# A nanobody against a bacterial DUF4357 domain-containing protein

Target, a DUF4357 domain-containing protein: MCKTFGYFVFSKPKDTVMICDDMLYFKNIMCKRVENGFLVLKGNEVARKYYDYVSSSVKKVIENAKVDDNGILLEDMFFASASSAGSFITGNSVNGLISWKNKSGINLKELI

Starting nanobody, numbered sequentially like the target: EVQLVESGGGLVQAGGSLRLSCVASGIGSDLDYMAWYRQPPGNERDWVATIRGDRISYADSVKGRFTVSRDNAKNTLYLQMNSLEPEDTATYYCWDNDNIIWGQGTLVTVSS

Folding the sequences together gives this model.
Amino acid sequence: MCKTFGYFVFSKPKDTVMICDDMLYFKNIMCKRVENGFLVLKGNEVARKYYDYVSSSVKKVIENAKVDDNGILLEDMFFASASSAGSFITGNSVNGLISWKNKSGINLKELI
Amino acid sequence: EVQLVESGGGLVQAGGSLRLSCVASGIGSDLDYMAWYRQPPGNERDWVATIRGDRISYADSVKGRFTVSRDNAKNTLYLQMNSLEPEDTATYYCWDNDNIIWGQGTLVTVSS
């Protein structure tokens, strides 16, 4: 667990690099946990087809996402919730708290 | 169990070329879904290219200059870097998506 999440908001020193493993994985796709949400990293494959029941907010993000012909995300994408990030990469409705895991395989739910 | 070892880095003048190698070892390494990333001094890792099966995707900053290839007989992933610019200076890492593992990195320095 990144022990100082709130401390980074209040005391982020200039020129200090926080060495904290904020990386999460779902279907081996990389996502970085950030202060206000989740950053799905460019270079990862994302879904090209989405089920109709996927939320309209996720579908709007997909419409604006830069994805190449191979399904590879060309720019990092921010999501306010883990479930939205998971829906973006899979094209399906997911429970982000149990889908995203750290490199040790621990569910996001156990990390917050 | 799976290990990735990058090599081929060094000092090169702008406009020059280098070929990086990433040798995979260990049971389960098949190079099917791999990527190259780079970390400029003082910055975070940044995506360079992804190969999955026969499909290759490149970051805009390297398109036309860098080429990824794979030799399954040698269990090796290559990054051919041409027309190098000082902005290409970084430690280059290979990434194995299926095994969720990074190599140790190889330093490339491009001088003006």
């Amino acid at each position: 667990m990144c022990k100082t999440f709130g401390y980074f908001v209040f005391s982020k020193p200039k020129d200090t690099v926080m060495i904290c493993d904020d990386m999460l994985y779902f279907k081996n796709i990389m996502c970085k946990r950030v202060e206000n949400g989740f950053l799905v990293l460019k270079g990862n494959e994302v879904a090209r087809k989405y089920y109709d029941y996927v939320s309209s907010s996720v579908k709007k993000v997909i419409e604006n996402a830069k994805v190449d012909d191979n399904g590879i995300l060309l720019e990092d994408m921010f999501f306010a919730s883990a479930s939205s990030a998971g829906s973006f990469i899979t094209g399906n409705s997911v429970n982000g708290l149990i889908s995203w895991k750290n490199k040790s395989g621990i569910n996001l739910k156990e990390l917050i | 169990e799976v290990q990735l070892v990058e090599s081929g880095g060094g000092l090169v003048q702008a406009g020059g070329s280098l070929r990086l190698s990433c040798v995979a070892s260990g049971i389960g390494s098949d190079l099917d879904y791999m990527a190259w990333y780079r970390q400029p001094p003082g910055n975070e890792r940044d995506w360079v290219a992804t190969i999955r099966g026969d499909r290759i995707s490149y970051a805009d900053s390297v398109k036309g200059r860098f080429t990824v290839s794979r030799d399954n007989a040698k269990n090796t992933l290559y990054l051919q870097m041409n027309s190098l610019e000082p902005e290409d200076t970084a430690t280059y890492y290979c990434w194995d998506n299926d095994n969720i593992i990074w190599g140790q990195g190889t330093l490339v320095t491009v001088s003006s």

All structures and binding outcomes here are computed predictions, not measurements.

## Step 1: Y33H and T50I

With Y33H and T50I introduced, predicted affinity falls sharply. In the starting binder, Y33 in CDR1 and T50 in CDR2 hydrogen-bond to the backbone of target loop residues E45 and G43, respectively. Histidine has a shorter reach than tyrosine, and isoleucine lacks a hydroxyl. Either could matter, but the variant cannot be placed reliably, and the starting design stays.

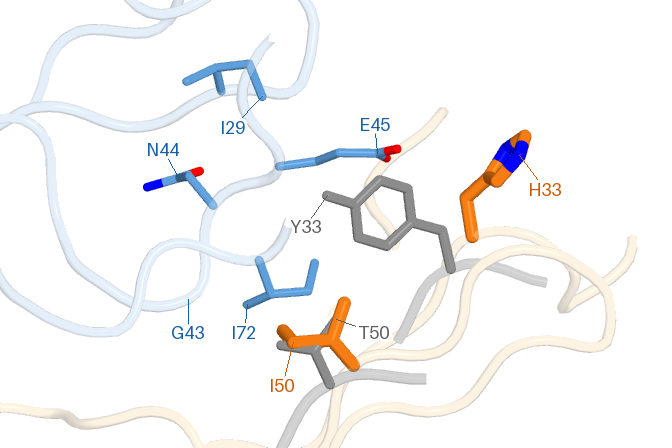
T50I and Y33H near target G43 and E45, with old side chains gray, new ones orange and target residues blue. Dashes in these pictures mark polar contacts in a single prediction; the text goes by what most predictions agree on, which may be fewer bonds.

## Step 2: Y33S, R55D and D98N

The Y33S, R55D and D98N variant is expected to bind about as well as the starting design, which is retained. S33 loses the bond to target E45, and N98 in CDR3 gives up a faint contact with target N28. In CDR2, D55 rests against target N70 as arginine did, despite the reversed charge. The binder shifts, losing T50's bond to target G43 and I100's contact with target Y25. The contacts do not show what offsets these losses.

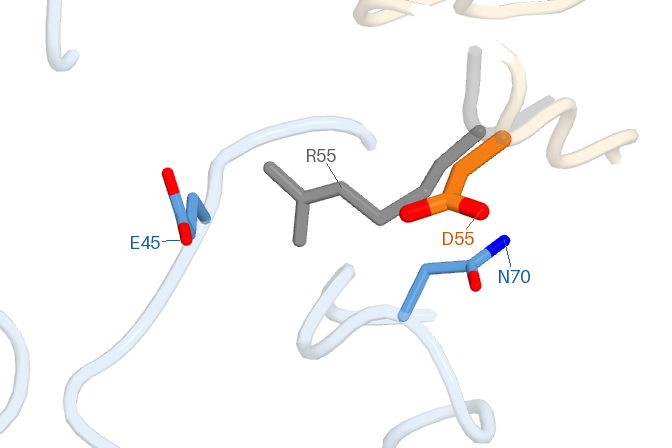
R55D with target E45 and N70.

## Step 3: I56V, S57G and Y58V

I56V, S57G and Y58V together are a probable large impairment and are dropped. In this stretch of CDR2, the I56 backbone bonds to target N70, S57 bonds to target D68 and N70 while lying against I72, and Y58 grazes target L74. The variant has no dependable placement. Glycine removes a hydroxyl and loosens the backbone, making S57G a plausible but unproven cause.

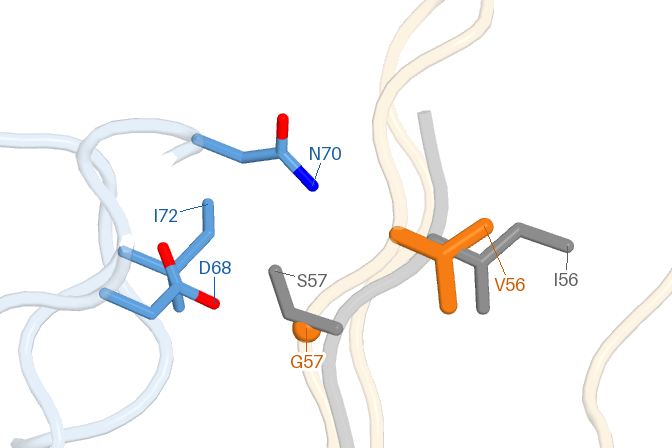
S57G and I56V beside target D68, N70 and I72.

## Step 4: D32Y and R52K

With D32Y and R52K in place, modelled affinity rises, and both are carried forward. Position 32 in CDR1 has no lasting target contact as either residue. In CDR2, K52 preserves the salt bridge that arginine made with target E45. Lysine's compact charged tip may suit that carboxylate better, but this step cannot separate the two mutations.

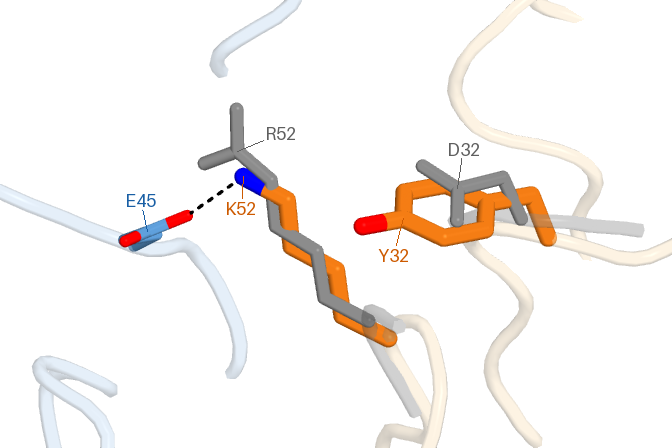
R52K and D32Y, shown with target E45.

## Step 5: Y33V, N97L and I100N

Binding of the Y33V, N97L and I100N variant is expected to drop far below the best design so far, so it is discarded. V33 loses the bond to target E45. In CDR3, N97 had hydrogen-bonded to target N28 through both backbone and side chain, whereas L97, like V33, only brushes it. N100 keeps contact with target Y25 but leaves N28. A new bond from framework Y37 to the backbone of target K42 apparently cannot compensate.

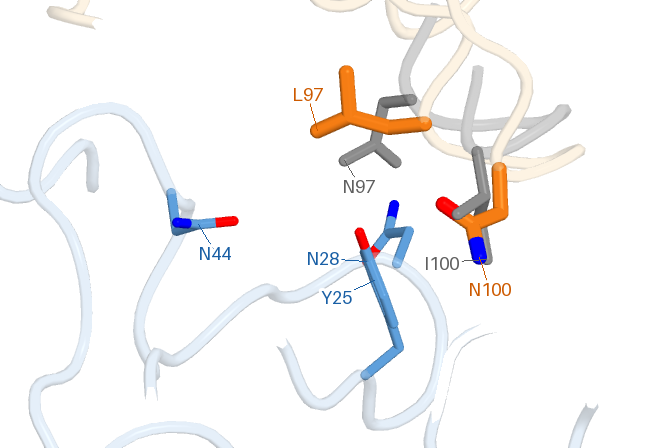
I100N and N97L near target Y25, N28 and N44.

## Step 6: I100L

I100L alone is a probable improvement and joins the best design so far. Both side chains lie against target Y25, on a strand, and N28, in a loop. The partners are unchanged, so the gain may come from shape: leucine branches farther from the backbone and could settle more comfortably on this surface.

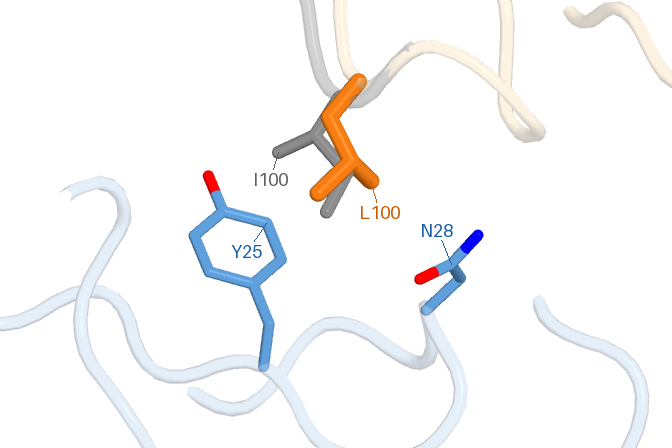
I100L against target Y25 and N28.

## Step 7: T50I, K52G and I56E

With T50I, K52G and I56E introduced, computed affinity falls steeply, and none is kept. G52 cannot form the salt bridge with target E45, E56 loses the backbone bond to target N70, and I50 exchanges the bond to target G43 for contact with target Y53. The binder adopts a different pose, suggesting that these CDR2 residues jointly set its orientation.

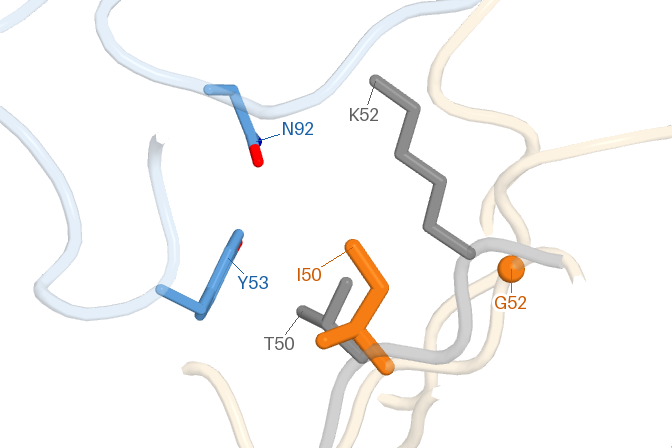
T50I and K52G near target Y53 and N92, with the old binder laid onto the new pose.

## Step 8: T50A, N97F and L100M

The T50A, N97F and L100M variant is expected to bind less well than the best design so far and is set aside. A50 has no hydroxyl and only grazes target G43. F97 replaces hydrogen bonds to target N28 with packing against N28 and N44, while M100 keeps leucine's partners. Lost polar contacts or a poorer fit could each contribute.

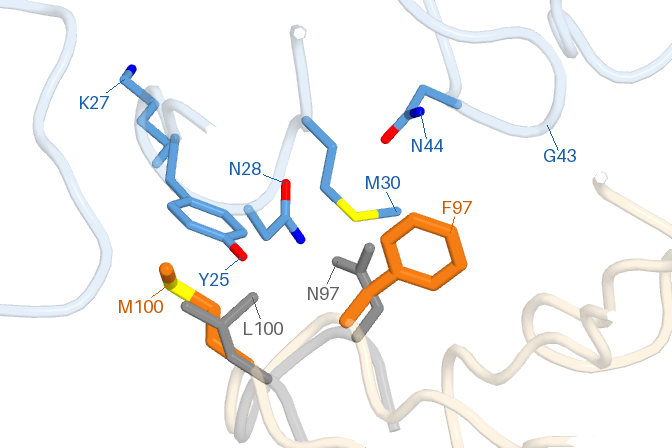
L100M and N97F among target Y25, N28 and N44.

## Step 9: L100H

L100H is a probable large impairment, so leucine stays. The histidine loses target Y25 and scarcely reaches N28, and the binder's N97 also loses its backbone bond to N28. A flat, polar ring seems a poor substitute for an aliphatic side chain here, and its effect extends along CDR3.

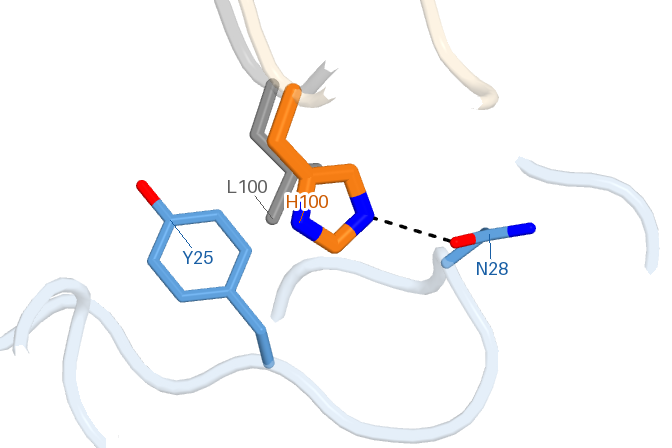
L100H beside target Y25 and N28.

## Step 10: D30G, I56L and N97T

With D30G, I56L and N97T introduced, predicted affinity rises, and all three are carried forward. Position 30 in CDR1 makes no lasting contact before or after, and L56 keeps the backbone bond to target N70. T97 rests against target N28 without asparagine's hydrogen bonds. Y33 now bonds to target E45 itself instead of its backbone, T50 loses its bond to target G43, and L100 leaves target Y25. These changes do not explain the gain, and no single mutation can take the credit.

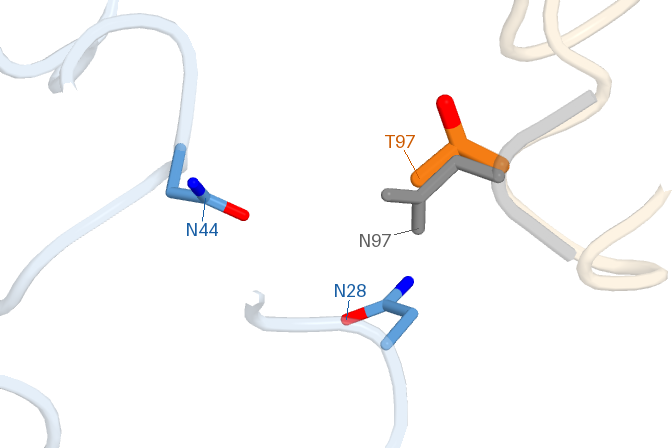
N97T near target N28 and N44.

## Step 11: T50R, S57G and T97D

For T50R, S57G and T97D, binding is expected to decrease greatly, and the best design so far stands. Arginine adds bulk where T50 skims target G43, glycine removes the hydroxyl serving target D68 and N70, and aspartate brings charge where T97 meets target N28. These remain only possible causes, since the prediction settles on no trustworthy arrangement.

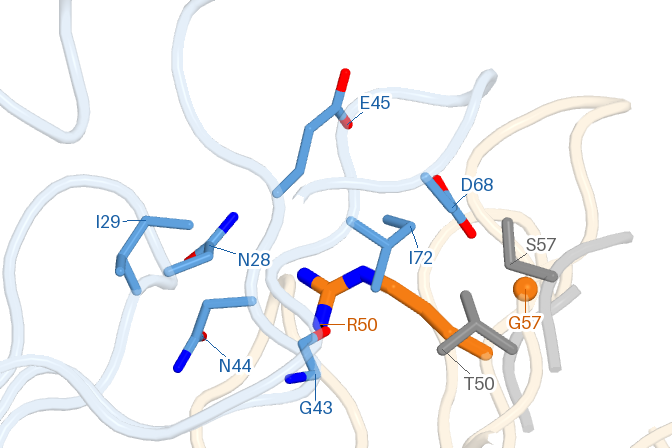
T50R and S57G with target G43, E45, D68 and I72.

## Step 12: Y33F, L56Y and T97R

Y33F, L56Y and T97R are a probable impairment and are not adopted. F33 touches target E45 but lacks the hydroxyl to bond with it. Y56 keeps the backbone bond to target N70, and R97 adds hydrogen bonds to target K27 and N28. K52 gains packing against E45, and L100 regains target Y25. The missing hydroxyl, or a positive charge near K27, may outweigh these additions.

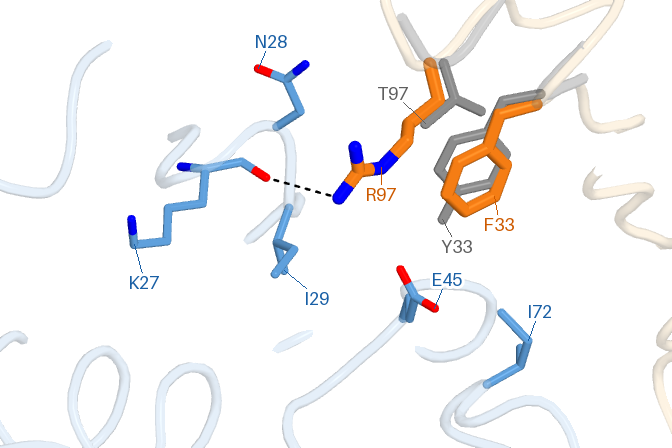
T97R and Y33F with target K27, N28 and E45.

## Step 13: G28T

With G28T introduced, modelled affinity holds about steady, and glycine is retained. Neither residue at this CDR1 position makes lasting contact with the target, consistent with a site that has little influence on the interface.

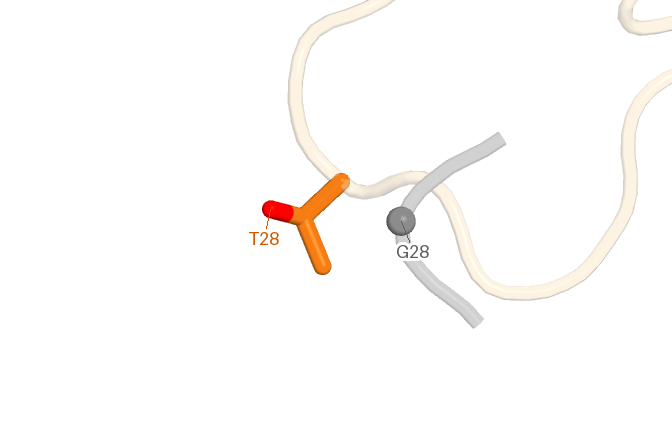
G28T, with no target residue close enough to be drawn.

## Step 14: L100I

The L100I variant is expected to bind more weakly than the best design so far, so leucine remains. Isoleucine still meets target N28, and T97 even gains a backbone bond to that residue. The contacts do not explain the decline, but it agrees with step 6: leucine is favored in both backgrounds, probably for its shape.

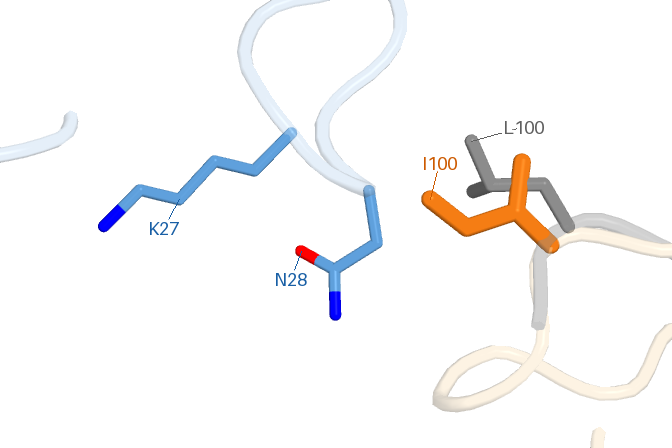
L100I near target K27 and N28.

## Step 15: K52R

K52R is a probable impairment and is not kept. Both residues form the salt bridge with target E45, so the difference may lie in how the broader guanidinium group fits. This reversal isolates a preference for lysine and suggests that R52K contributed in step 4, leaving the role of D32Y unresolved.

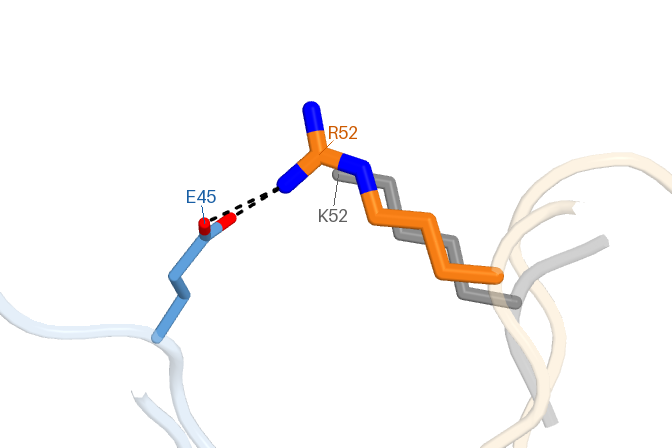
K52R beside target E45.

## Step 16: S57R and T97F

With S57R and T97F introduced, computed affinity falls heavily, and both are discarded. R57 replaces serine's hydrogen bonds with a salt bridge to target D68 and lies along I72 and L74. F97 reaches target N44 and makes a backbone bond to N28. The binder shifts: Y33 and Y37 gain hydrogen bonds, but L56 loses its bond to target N70. The larger side chains may gain their contacts by displacing CDR2.

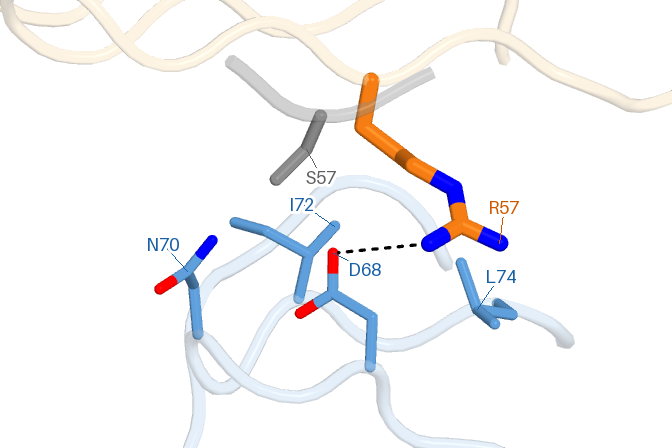
S57R among target D68, N70, I72 and L74.

## Step 17: W95E

Binding of the W95E variant is expected to decrease, so tryptophan stays. W95 in CDR3 lies against target M30, on a strand, which glutamate hardly reaches. T97 trades packing for a backbone bond to target N28, and L100 regains target Y25. A broad aromatic face presumably suits the nonpolar methionine better than a carboxylate does.

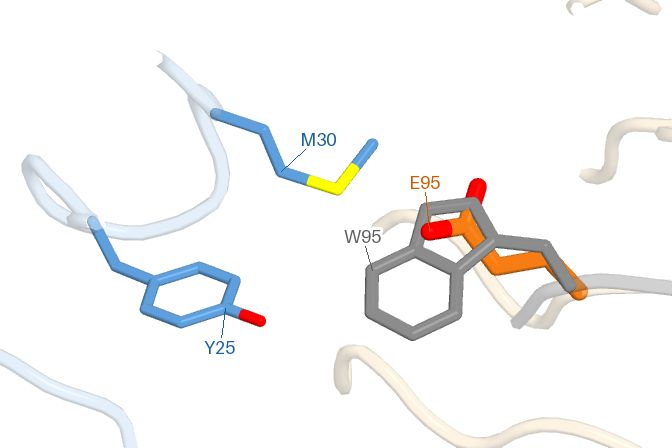
W95E near target Y25 and M30.

## Step 18: S57Y and T97Y

S57Y and T97Y are a probable large impairment, and neither is retained. The variant's position on the target is too uncertain to assign contacts. Tyrosine keeps a hydroxyl but holds it much farther out, which may prevent serine's close bonds to target D68 and N70. It could also crowd the spot where T97 meets target N28.

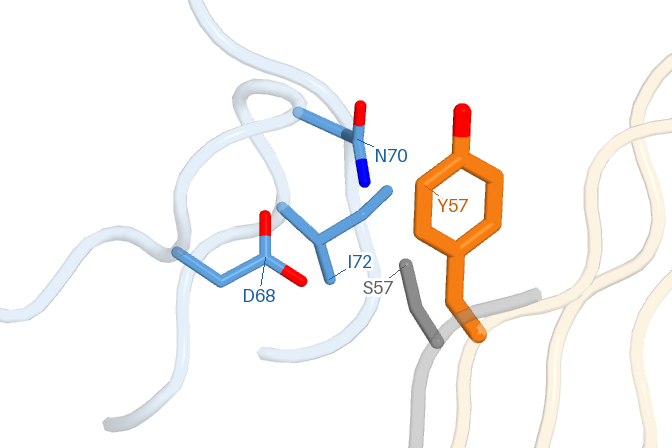
S57Y beside target D68, N70 and I72.

## Step 19: R55T and S57A

With R55T and S57A introduced, predicted affinity falls sharply, and the pair is dropped. T55 still touches target N70. A57 stays against target I72 but cannot hydrogen-bond to D68 or N70. The binder shifts and L56 loses its bond to N70, although T50 regains its bond to target G43 and K52 packs against target E45. Since position 55 changed in step 2 without an overall penalty, the missing serine hydroxyl is the likelier cause.

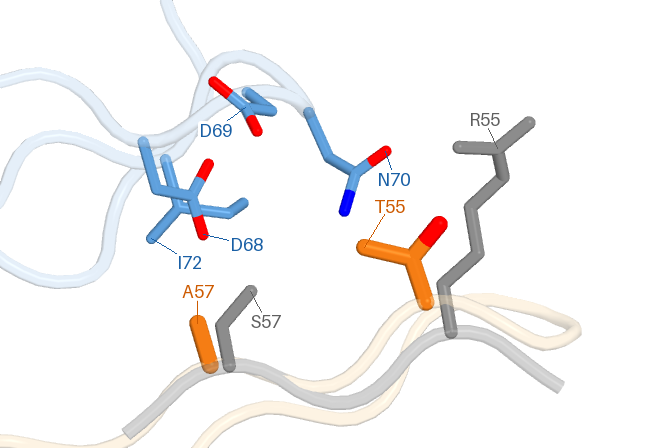
S57A and R55T near target D68, N70 and I72.

## The resulting design

The best design overall comes from step 10 and carries D30G, D32Y, R52K, I56L, N97T and I100L. It is predicted to bind far better than the starting nanobody, and its interface is modelled with confidence.

Final sequence: EVQLVESGGGLVQAGGSLRLSCVASGIGSGLYYMAWYRQPPGNERDWVATIKGDRLSYADSVKGRFTVSRDNAKNTLYLQMNSLEPEDTATYYCWDTDNLIWGQGTLVTVSS

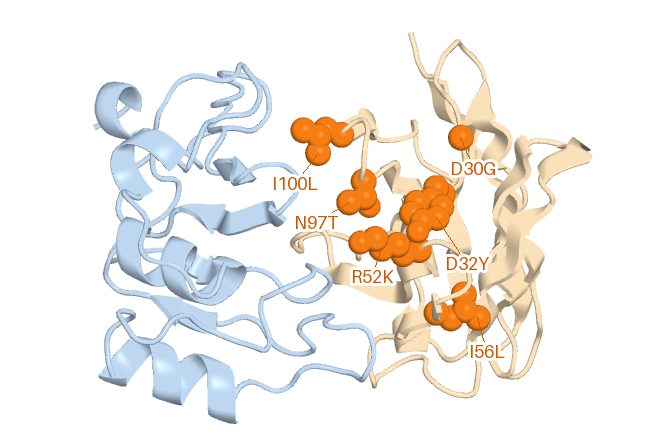
The whole final complex, with the target pale blue, the binder pale orange and side chains that differ from the start as orange spheres.

## What this target wants from a binder

In CDR2, the predictions favor a small hydrogen-bonding side chain at 57, where serine meets target D68, N70 and I72, alongside a backbone bond from position 56 to N70. Every variant replacing S57 fares far worse, though each carries other mutations. Target E45 is best served by lysine at 52, ahead of arginine. Tyrosine at 33 also bonds to E45, but step 2 suggests it is not indispensable. Threonine remains the safest choice at 50.

In CDR3, the predictions favor tryptophan at 95 against target M30 and leucine at 100 against target N28. Compact threonine at 97 accompanies the best result, although its own contribution is not isolated.

The framework supplies the rest. Binder Y37 and W102 cover target M30, and W47 lies across target K42, G43, I72 and L74. Binder E44 and D46 form salt bridges with target K32 and K42, respectively. None is mutated, so their importance is inferred from contacts alone.

The predictions argue against glutamate at 95, histidine or isoleucine at 100, and combinations that put bulky side chains at 50, 57 or 97. They favor preserving the close fit of CDR2 over collecting extra contacts, which repeatedly appear in variants expected to bind more weakly.